Engineer: A phenylalanine on a target helix marks this site, next to two methionines and a set of strands. The target is the microcin J25-processing protein McjB C-terminal domain-containing protein from Paenibacillus, and the design is a helical minibinder of 92 residues.

Target sequence: MTLRRLRLLLVHDKALLALLPETLWRLMLVRIQLLFPFARTAPQLGVKSLESPAVSKPSDLRRIQQITKAIRVMSRYTPWKSTCMVRAVAALKMLEKRGIESTLYMGVARDKQGQMIAHAWLRSGSHYVSGDDAMQGFVVVEKFAKVLQAE

Starting binder: NDEEDDAEFASLVADVEAVEALNEEELTPEEIKKIYYLLKMAALWGALNVGDAEKALRFLKKLRKRAKRRGKKVLAKILTAVIDELDEKLSQ

Modelled complex:
């Protein structure tokens, strides 16, 4: 996507534009957070071995879609590399801030050369917020769900 | 290149070294299960952060050899179980 196309997209979508500073901040913070051991980050990911609901509240659908787009835009156009894990956790935290449930998946597969590859992706309702372009063919090793507390 | 790998997988090395420091004779079965889960997730975490899961798997095998050389029999068994689980999942 060219710089001109990016400018045109931002002019036409004011809601997306408003999300970009927060998205940048989250991508930066999560990148730093993932330098720490898993045990330190695990409580922030949610309940292990649990899945959030497969259906979103209608009122959340627009927010889910805008966060998906914001993560895609900022991860593509920042000068540093955002891994699938950084993108998934950043999206998870942005959804959590808005009270929206999600499920983080982490899985493994073999590539065409027979070598092990790993991937992380995020789902909220029926929508894959991050990492859906590569999740096919992966066996899930673990998942974490951000769910609303039972009342 | 051992020094570069250790730096690249520093968080995994830190978790393994914390387990190496434990007295294996005092570990309960529940503690062993928790360590197994921790090391499995630390390995997957490292693979995702580095972006090279095959390198992470090879690094796990290196750490297992190190545990065996240092006489850490329980740690070596836990690392073997983690490696075997990942290989089994890749066979599905």
């Amino acid at each position: 996507m060219t710089l001109r196309r990016l400018r045109l997209l931002l002019v036409h979508d004011k809601a997306l534009l408003a999300l970009l500073p927060e998205t940048l901040w989250r991508l930066m913070l999560v990148r730093i957070q993932l330098l720490f051991p898993f045990a330190r980050t695990a409580p922030q990911l949610g309940v292990k071995s649990l899945e959030s609901p497969a259906v979103s509240k209608p009122s959340d659908l627009r927010r889910i879609q805008q966060i998906t787009k914001a993560i895609r835009v900022m991860s593509r156009y920042t000068p540093w590399k955002s891994t699938c894990m950084v993108r998934a956790v950043a999206a998870l935290k942005m959804l959590e801030k808005r009270g929206i449930e999600s499920t983080l998946y982490m899985g493994v597969a073999r590539d065409k050369q027979g070598q092990m590859i790993a991937h992380a992706w995020l789902r909220s309702g029926s929508h894959y917020v991050s990492g859906d372009d590569a999740m096919q063919g992966f066996v899930v090793v673990e998942k974490f769900a951000k769910v609303l507390q039972a009342e | 290149n051992d020094e570069e790998d250790d730096a690249e997988f520093a968080s995994l090395v830190a978790d393994v070294e914390a387990v190496e420091a434990l007295n294996e004779e005092e570990l309960t079965p529940e503690e062993i299960k928790k360590i197994y889960y921790l090391l499995k997730m630390a390995a997957l975490w490292g693979a995702l952060n580095v972006g090279d899961a095959e390198k992470a798997l090879r690094f796990l095998k290196k750490l297992r050899k190190r545990a065996k050389r240092r006489g850490k029999k329980v740690l070596a068994k836990i690392l073997t179980a983690v490696i075997d689980e990942l290989d089994e999942k890749l066979s599905q």

Analyst: That phenylalanine is F38, which meets M41 and W45 on the binder's second helix. All the structures and binding effects we discuss are computed, not measured in a laboratory. Each mutant is compared with the parent sequence, the best design up to that point.

Engineer: What does Q92M do at the binder's tail?

Analyst: Predicted binding stays about the same. Q92 only grazes target V139, and methionine finds no lasting partner, so this position seems to contribute little.

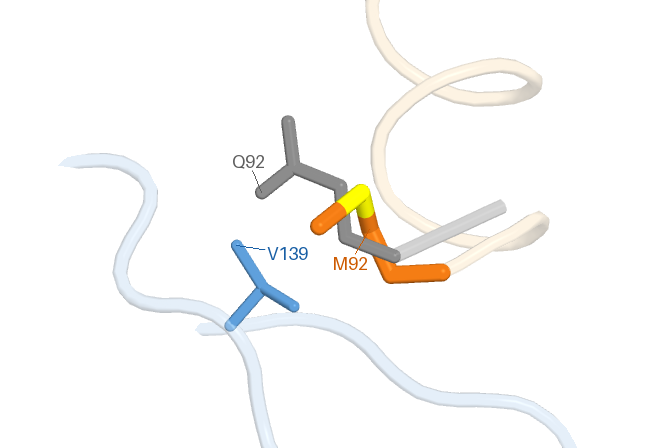
Q92M near target V139, with the old side chain in gray, the new one in orange and the target in blue. Only one of the repeated predictions is pictured each time, with dashes for its possible hydrogen bonds; the text goes by what most predictions agree on, which may be fewer bonds.

Engineer: And W45E+L86F, in helices 2 and 4?

Analyst: Affinity is expected to hold. Binder W45 lies against target L34, F38, T41, L45 and M85, and hydrogen-bonds to the F36 backbone. Glutamate keeps only F38. Meanwhile, binder F86 settles against target V108 and M116, which leucine only brushed. One edit may offset the other, but neither appears alone.

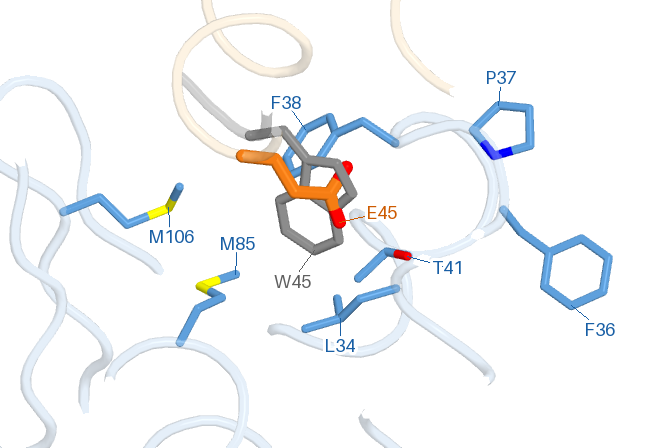
W45E among target L34, F36, P37, F38, T41, M85 and M106.

Engineer: What about M41L in helix 2?

Analyst: It is predicted to bind worse. Leucine retains target F38, E142 and F144 but loses M106, and nearby binder Y37 lets go of target E142. Methionine's longer, flexible chain probably reaches where a branched one cannot.

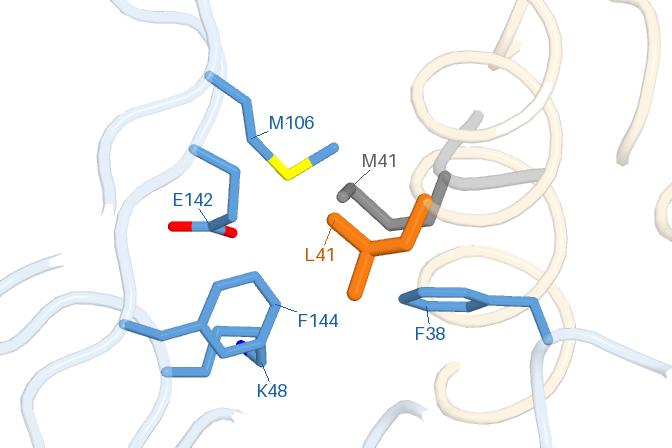
M41L with target F38, K48, M106, E142 and F144.

Engineer: How does N49Q fare, further along that helix?

Analyst: The modelled interaction is essentially unchanged. Both amides hydrogen-bond to the backbone of target L34. The longer glutamine also leans on that residue, to no evident benefit.

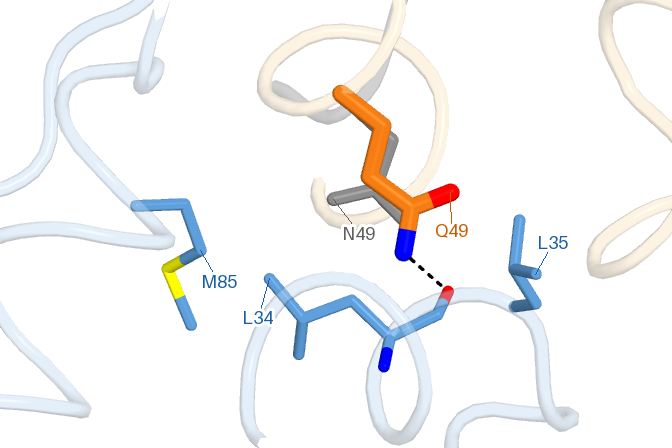
N49Q beside target L34, L35 and M85.

Engineer: What happens with E54R+L90F, in helices 3 and 4?

Analyst: That pair is expected to reduce affinity. Binder E54 hydrogen-bonds to the backbone of target M116, in a strand; arginine gives that up and bonds to Q115. Binder F90 keeps leucine's contacts with target V108, R110 and M116 and adds a hydrogen bond to R110, but loses A109. The lost strand bonding may matter, though the edits cannot be separated.

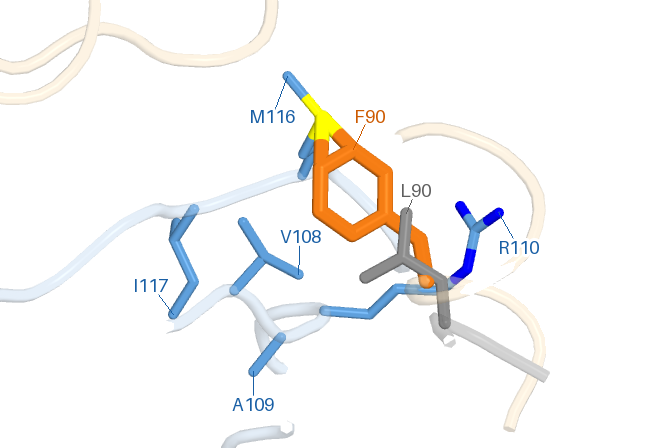
L90F with target V108, A109, R110, M116 and I117.

Engineer: And an aromatic ring, with N49Y?

Analyst: It is predicted to bind about as well as the parent sequence. Tyrosine trades the bond to target L34 for one to the R31 backbone, and rests against R31, L34, L35 and V86. Touching more of the target does not necessarily help.

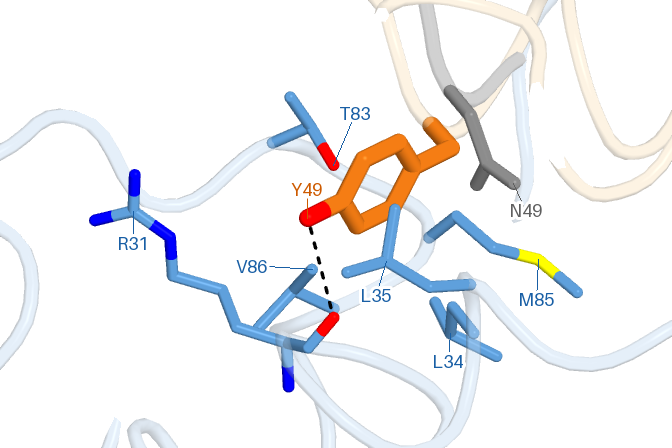
N49Y among target R31, L34, L35, T83, M85 and V86.

Engineer: What of D15M+K89I, in helices 1 and 4?

Analyst: Expected affinity hardly moves. Binder D15 skims target P37 and F38, while methionine has no stable contact. Binder K89 lies across target V139 and V141, and isoleucine keeps just V139. Neither hydrophobic replacement finds new surface to cover.

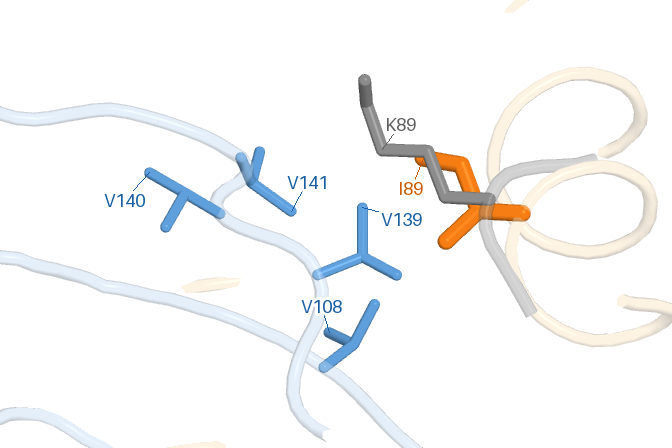
K89I near target V108, V139, V140 and V141.

Engineer: How about L48W in helix 2?

Analyst: The modelled interaction gets weaker. Binder L48 nestles among target M85, M106, A118, H119 and A120. Tryptophan adds G107 and a hydrogen bond to the H119 backbone but loses A120, and binder L44 comes off target M106. The large ring probably disturbs a pocket that leucine already fits.

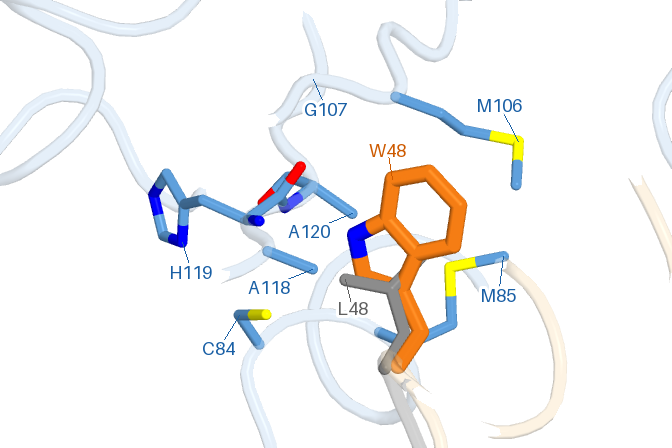
L48W with target C84, M85, M106, G107, A118, H119 and A120.

Engineer: And A53V in helix 3?

Analyst: This mutant is less likely to bind, by the model. Valine touches target M116, I117 and A118 as alanine does, but binder E54 loses its backbone-to-backbone hydrogen bond with M116, while gaining a salt bridge to target R110. I infer that the added bulk holds the backbones apart.

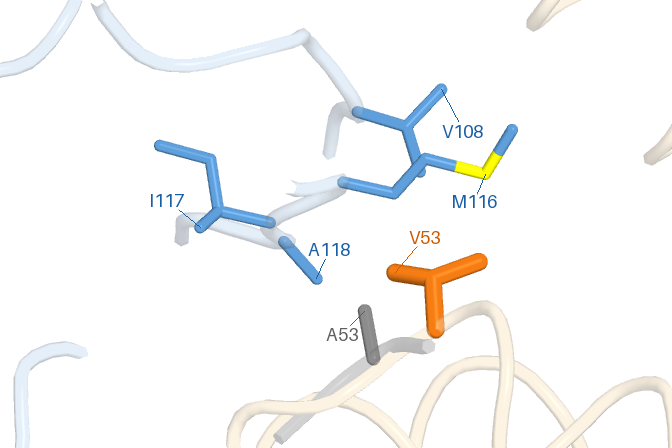
A53V beside target V108, M116, I117 and A118.

Engineer: What does A42R+L90E give?

Analyst: It is predicted to bind worse. In helix 2, binder R42 stays marginal near target F38, much like alanine. Binder E90 keeps target R110 but loses V108, A109 and M116. A carboxylate may suit that largely nonpolar patch poorly, although either edit could be responsible.

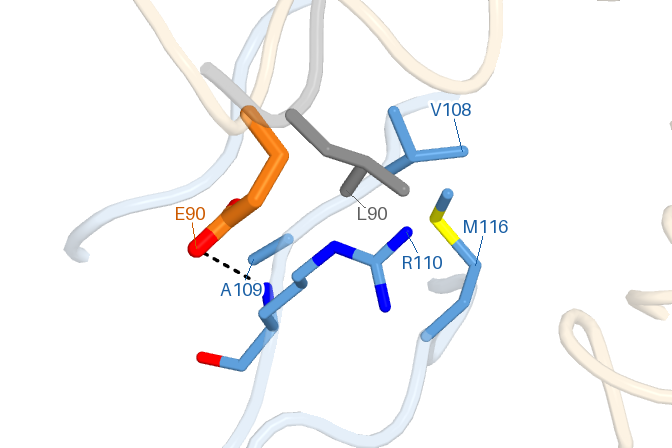
L90E with target V108, A109, R110 and M116.

Engineer: And L90K by itself?

Analyst: Predicted affinity is about level. Lysine keeps target A109 and R110, loses V108 and M116, and puts its positive charge near that of R110. Those contacts don't explain the tolerance, but it suggests leucine adds little net benefit here.

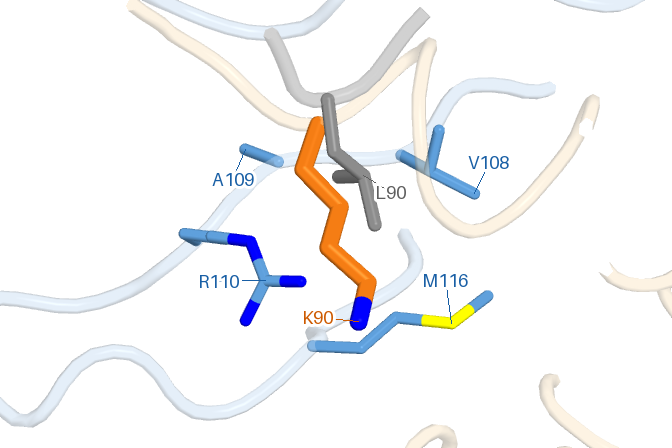
L90K beside target V108, A109, R110 and M116.

Engineer: What about A53T?

Analyst: It is expected to reduce affinity. No reliable bound arrangement emerges, so the new contacts are unknown. Threonine branches like valine, and both results fit a space against target M116, I117 and A118 that only suits something small.

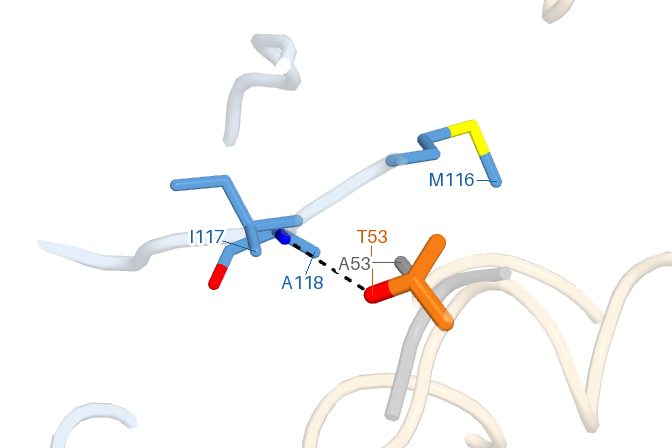
A53T with target M116, I117 and A118.

Engineer: How does Y37L+N49F do, both in helix 2?

Analyst: By the model, binding is less likely, and the binder's placement is uncertain. In the parent sequence, Y37 rests on target K48 and E142 and hydrogen-bonds to E142, while N49 bonds to the target's L34 backbone. Neither new side chain can make such bonds. Since position 49 tolerates tyrosine, I suspect Y37L, but this mutant doesn't isolate it.

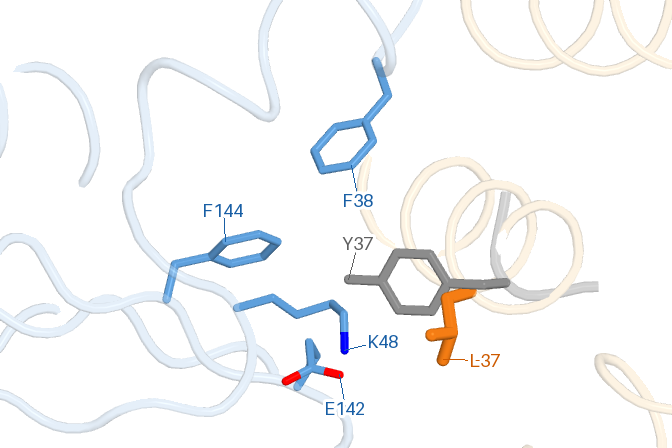
Y37L near target F38, K48, E142 and F144.

Engineer: And E54L?

Analyst: Predicted binding is worse, with no trustworthy structure to inspect. Binder E54 lies against target Q115 and bonds to the M116 backbone. Leucine may support that polar arrangement poorly, and the arginine mutant also loses those bonds.

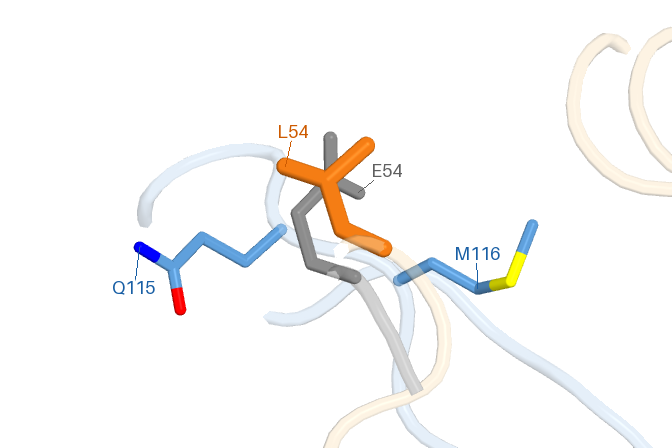
E54L beside target Q115 and M116.

Engineer: What follows from L48R+N49R?

Analyst: This mutant is predicted to bind far worse. Its contacts cannot be assigned with confidence. Putting a charge into the largely hydrophobic pocket around target M85 and M106 is a plausible cause, though replacing binder N49 may contribute.

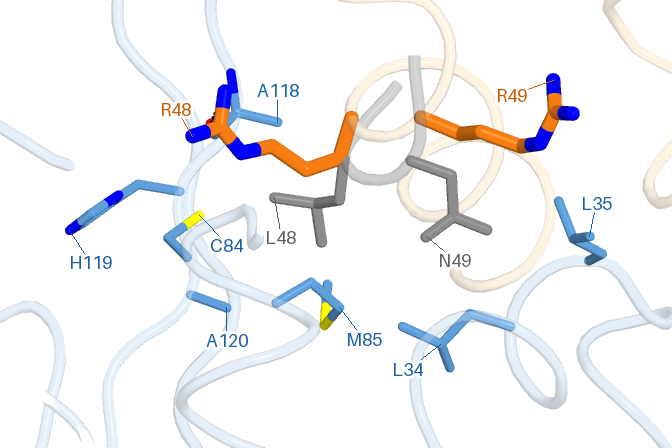
L48R+N49R among target L34, L35, C84, M85, A118, H119 and A120.

Engineer: And K40H+L48Y?

Analyst: The pair is expected to reduce affinity, and the bound geometry is unresolved. Binder K40, in helix 2, only brushes target V141, whereas L48 fills the pocket. Tyrosine may crowd it as tryptophan seems to, but an effect of K40H cannot be excluded.

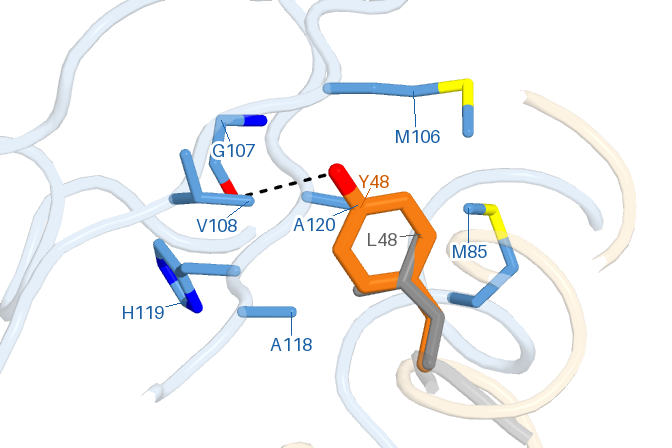
L48Y with target M85, M106, G107, V108, A118, H119 and A120.

Engineer: What does L90A do?

Analyst: The modelled interaction gets much stronger, and this mutant replaces the starting design as the parent sequence. Alanine still touches target V108, A109, R110 and M116, and its backbone now hydrogen-bonds to that of R110. Elsewhere, binder L86 settles on target V141, binder N49 on target L34, and binder D15 bonds to the target's F38 backbone. A methyl group probably lets helix 4 sit closer while keeping the nonpolar contacts, a combination that the longer side chains at this position don't offer.

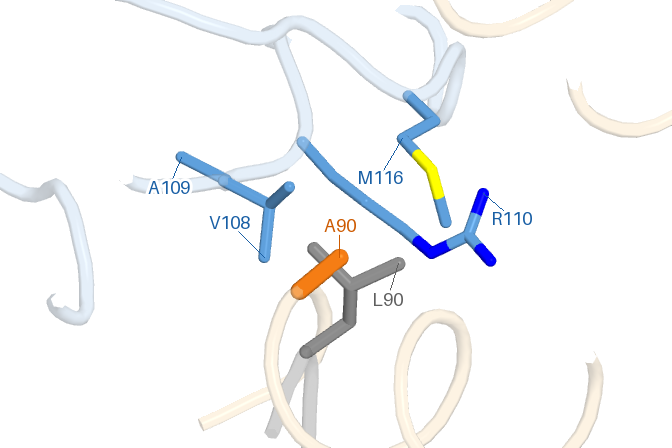
L90A with target V108, A109, R110 and M116.

Engineer: With L90A in place, what about S11P+Y37W?

Analyst: It is expected to enhance affinity, so both edits are carried forward. In helix 1, binder P11 sits against target L35 and F36, which serine only grazes. Binder W37 keeps target K48 and the hydrogen bond to E142, and adds F38, A42 and F144. Binder A14, D15 and L38 gain contacts along target P37 to A39, although binder W45 and N49 lose their hydrogen bonds to the target backbone. Fuller burial around F38 may explain the gain, but neither edit can take sole credit.

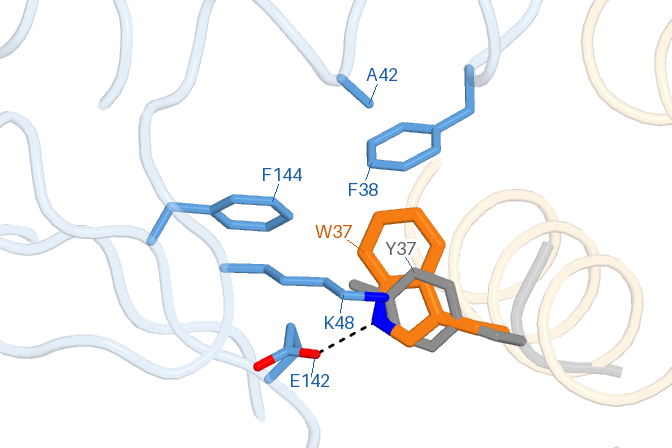
Y37W among target F38, A42, K48, E142 and F144.

Engineer: Which design comes out best overall?

Analyst: The one carrying S11P+Y37W+L90A. It is predicted to bind far better than the start, with a confidently modelled interface.

Its sequence is: NDEEDDAEFAPLVADVEAVEALNEEELTPEEIKKIYWLLKMAALWGALNVGDAEKALRFLKKLRKRAKRRGKKVLAKILTAVIDELDEKASQ

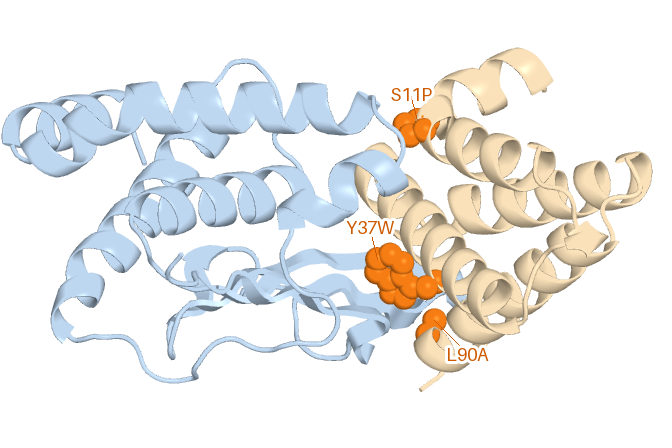
The whole final complex, with the target in pale blue, the binder in pale orange and the side chains from S11P+Y37W+L90A as orange spheres.

Engineer: So what does this target want from a binder?

Analyst: The predictions favor a hydrophobic face on binder helix 2, covering target F38, M85 and M106. That means flexible methionine at 41 and leucine at 48, supported by L44 and W45, though W45 can be replaced when L86F comes with it. At binder 37, they favor an aromatic ring that can hydrogen-bond to target E142, with tryptophan doing best in company with proline at 11.

Along the target's strands, they favor close backbone contact: alanine at binder 53 and glutamate at 54 beside target M116, and alanine at binder 90 beside target R110. Binder positions 49 and 92 allow some variety. The things to avoid, by the model, are branched side chains at 41 and 53, leucine at 54, and large rings or, probably, charge at 48.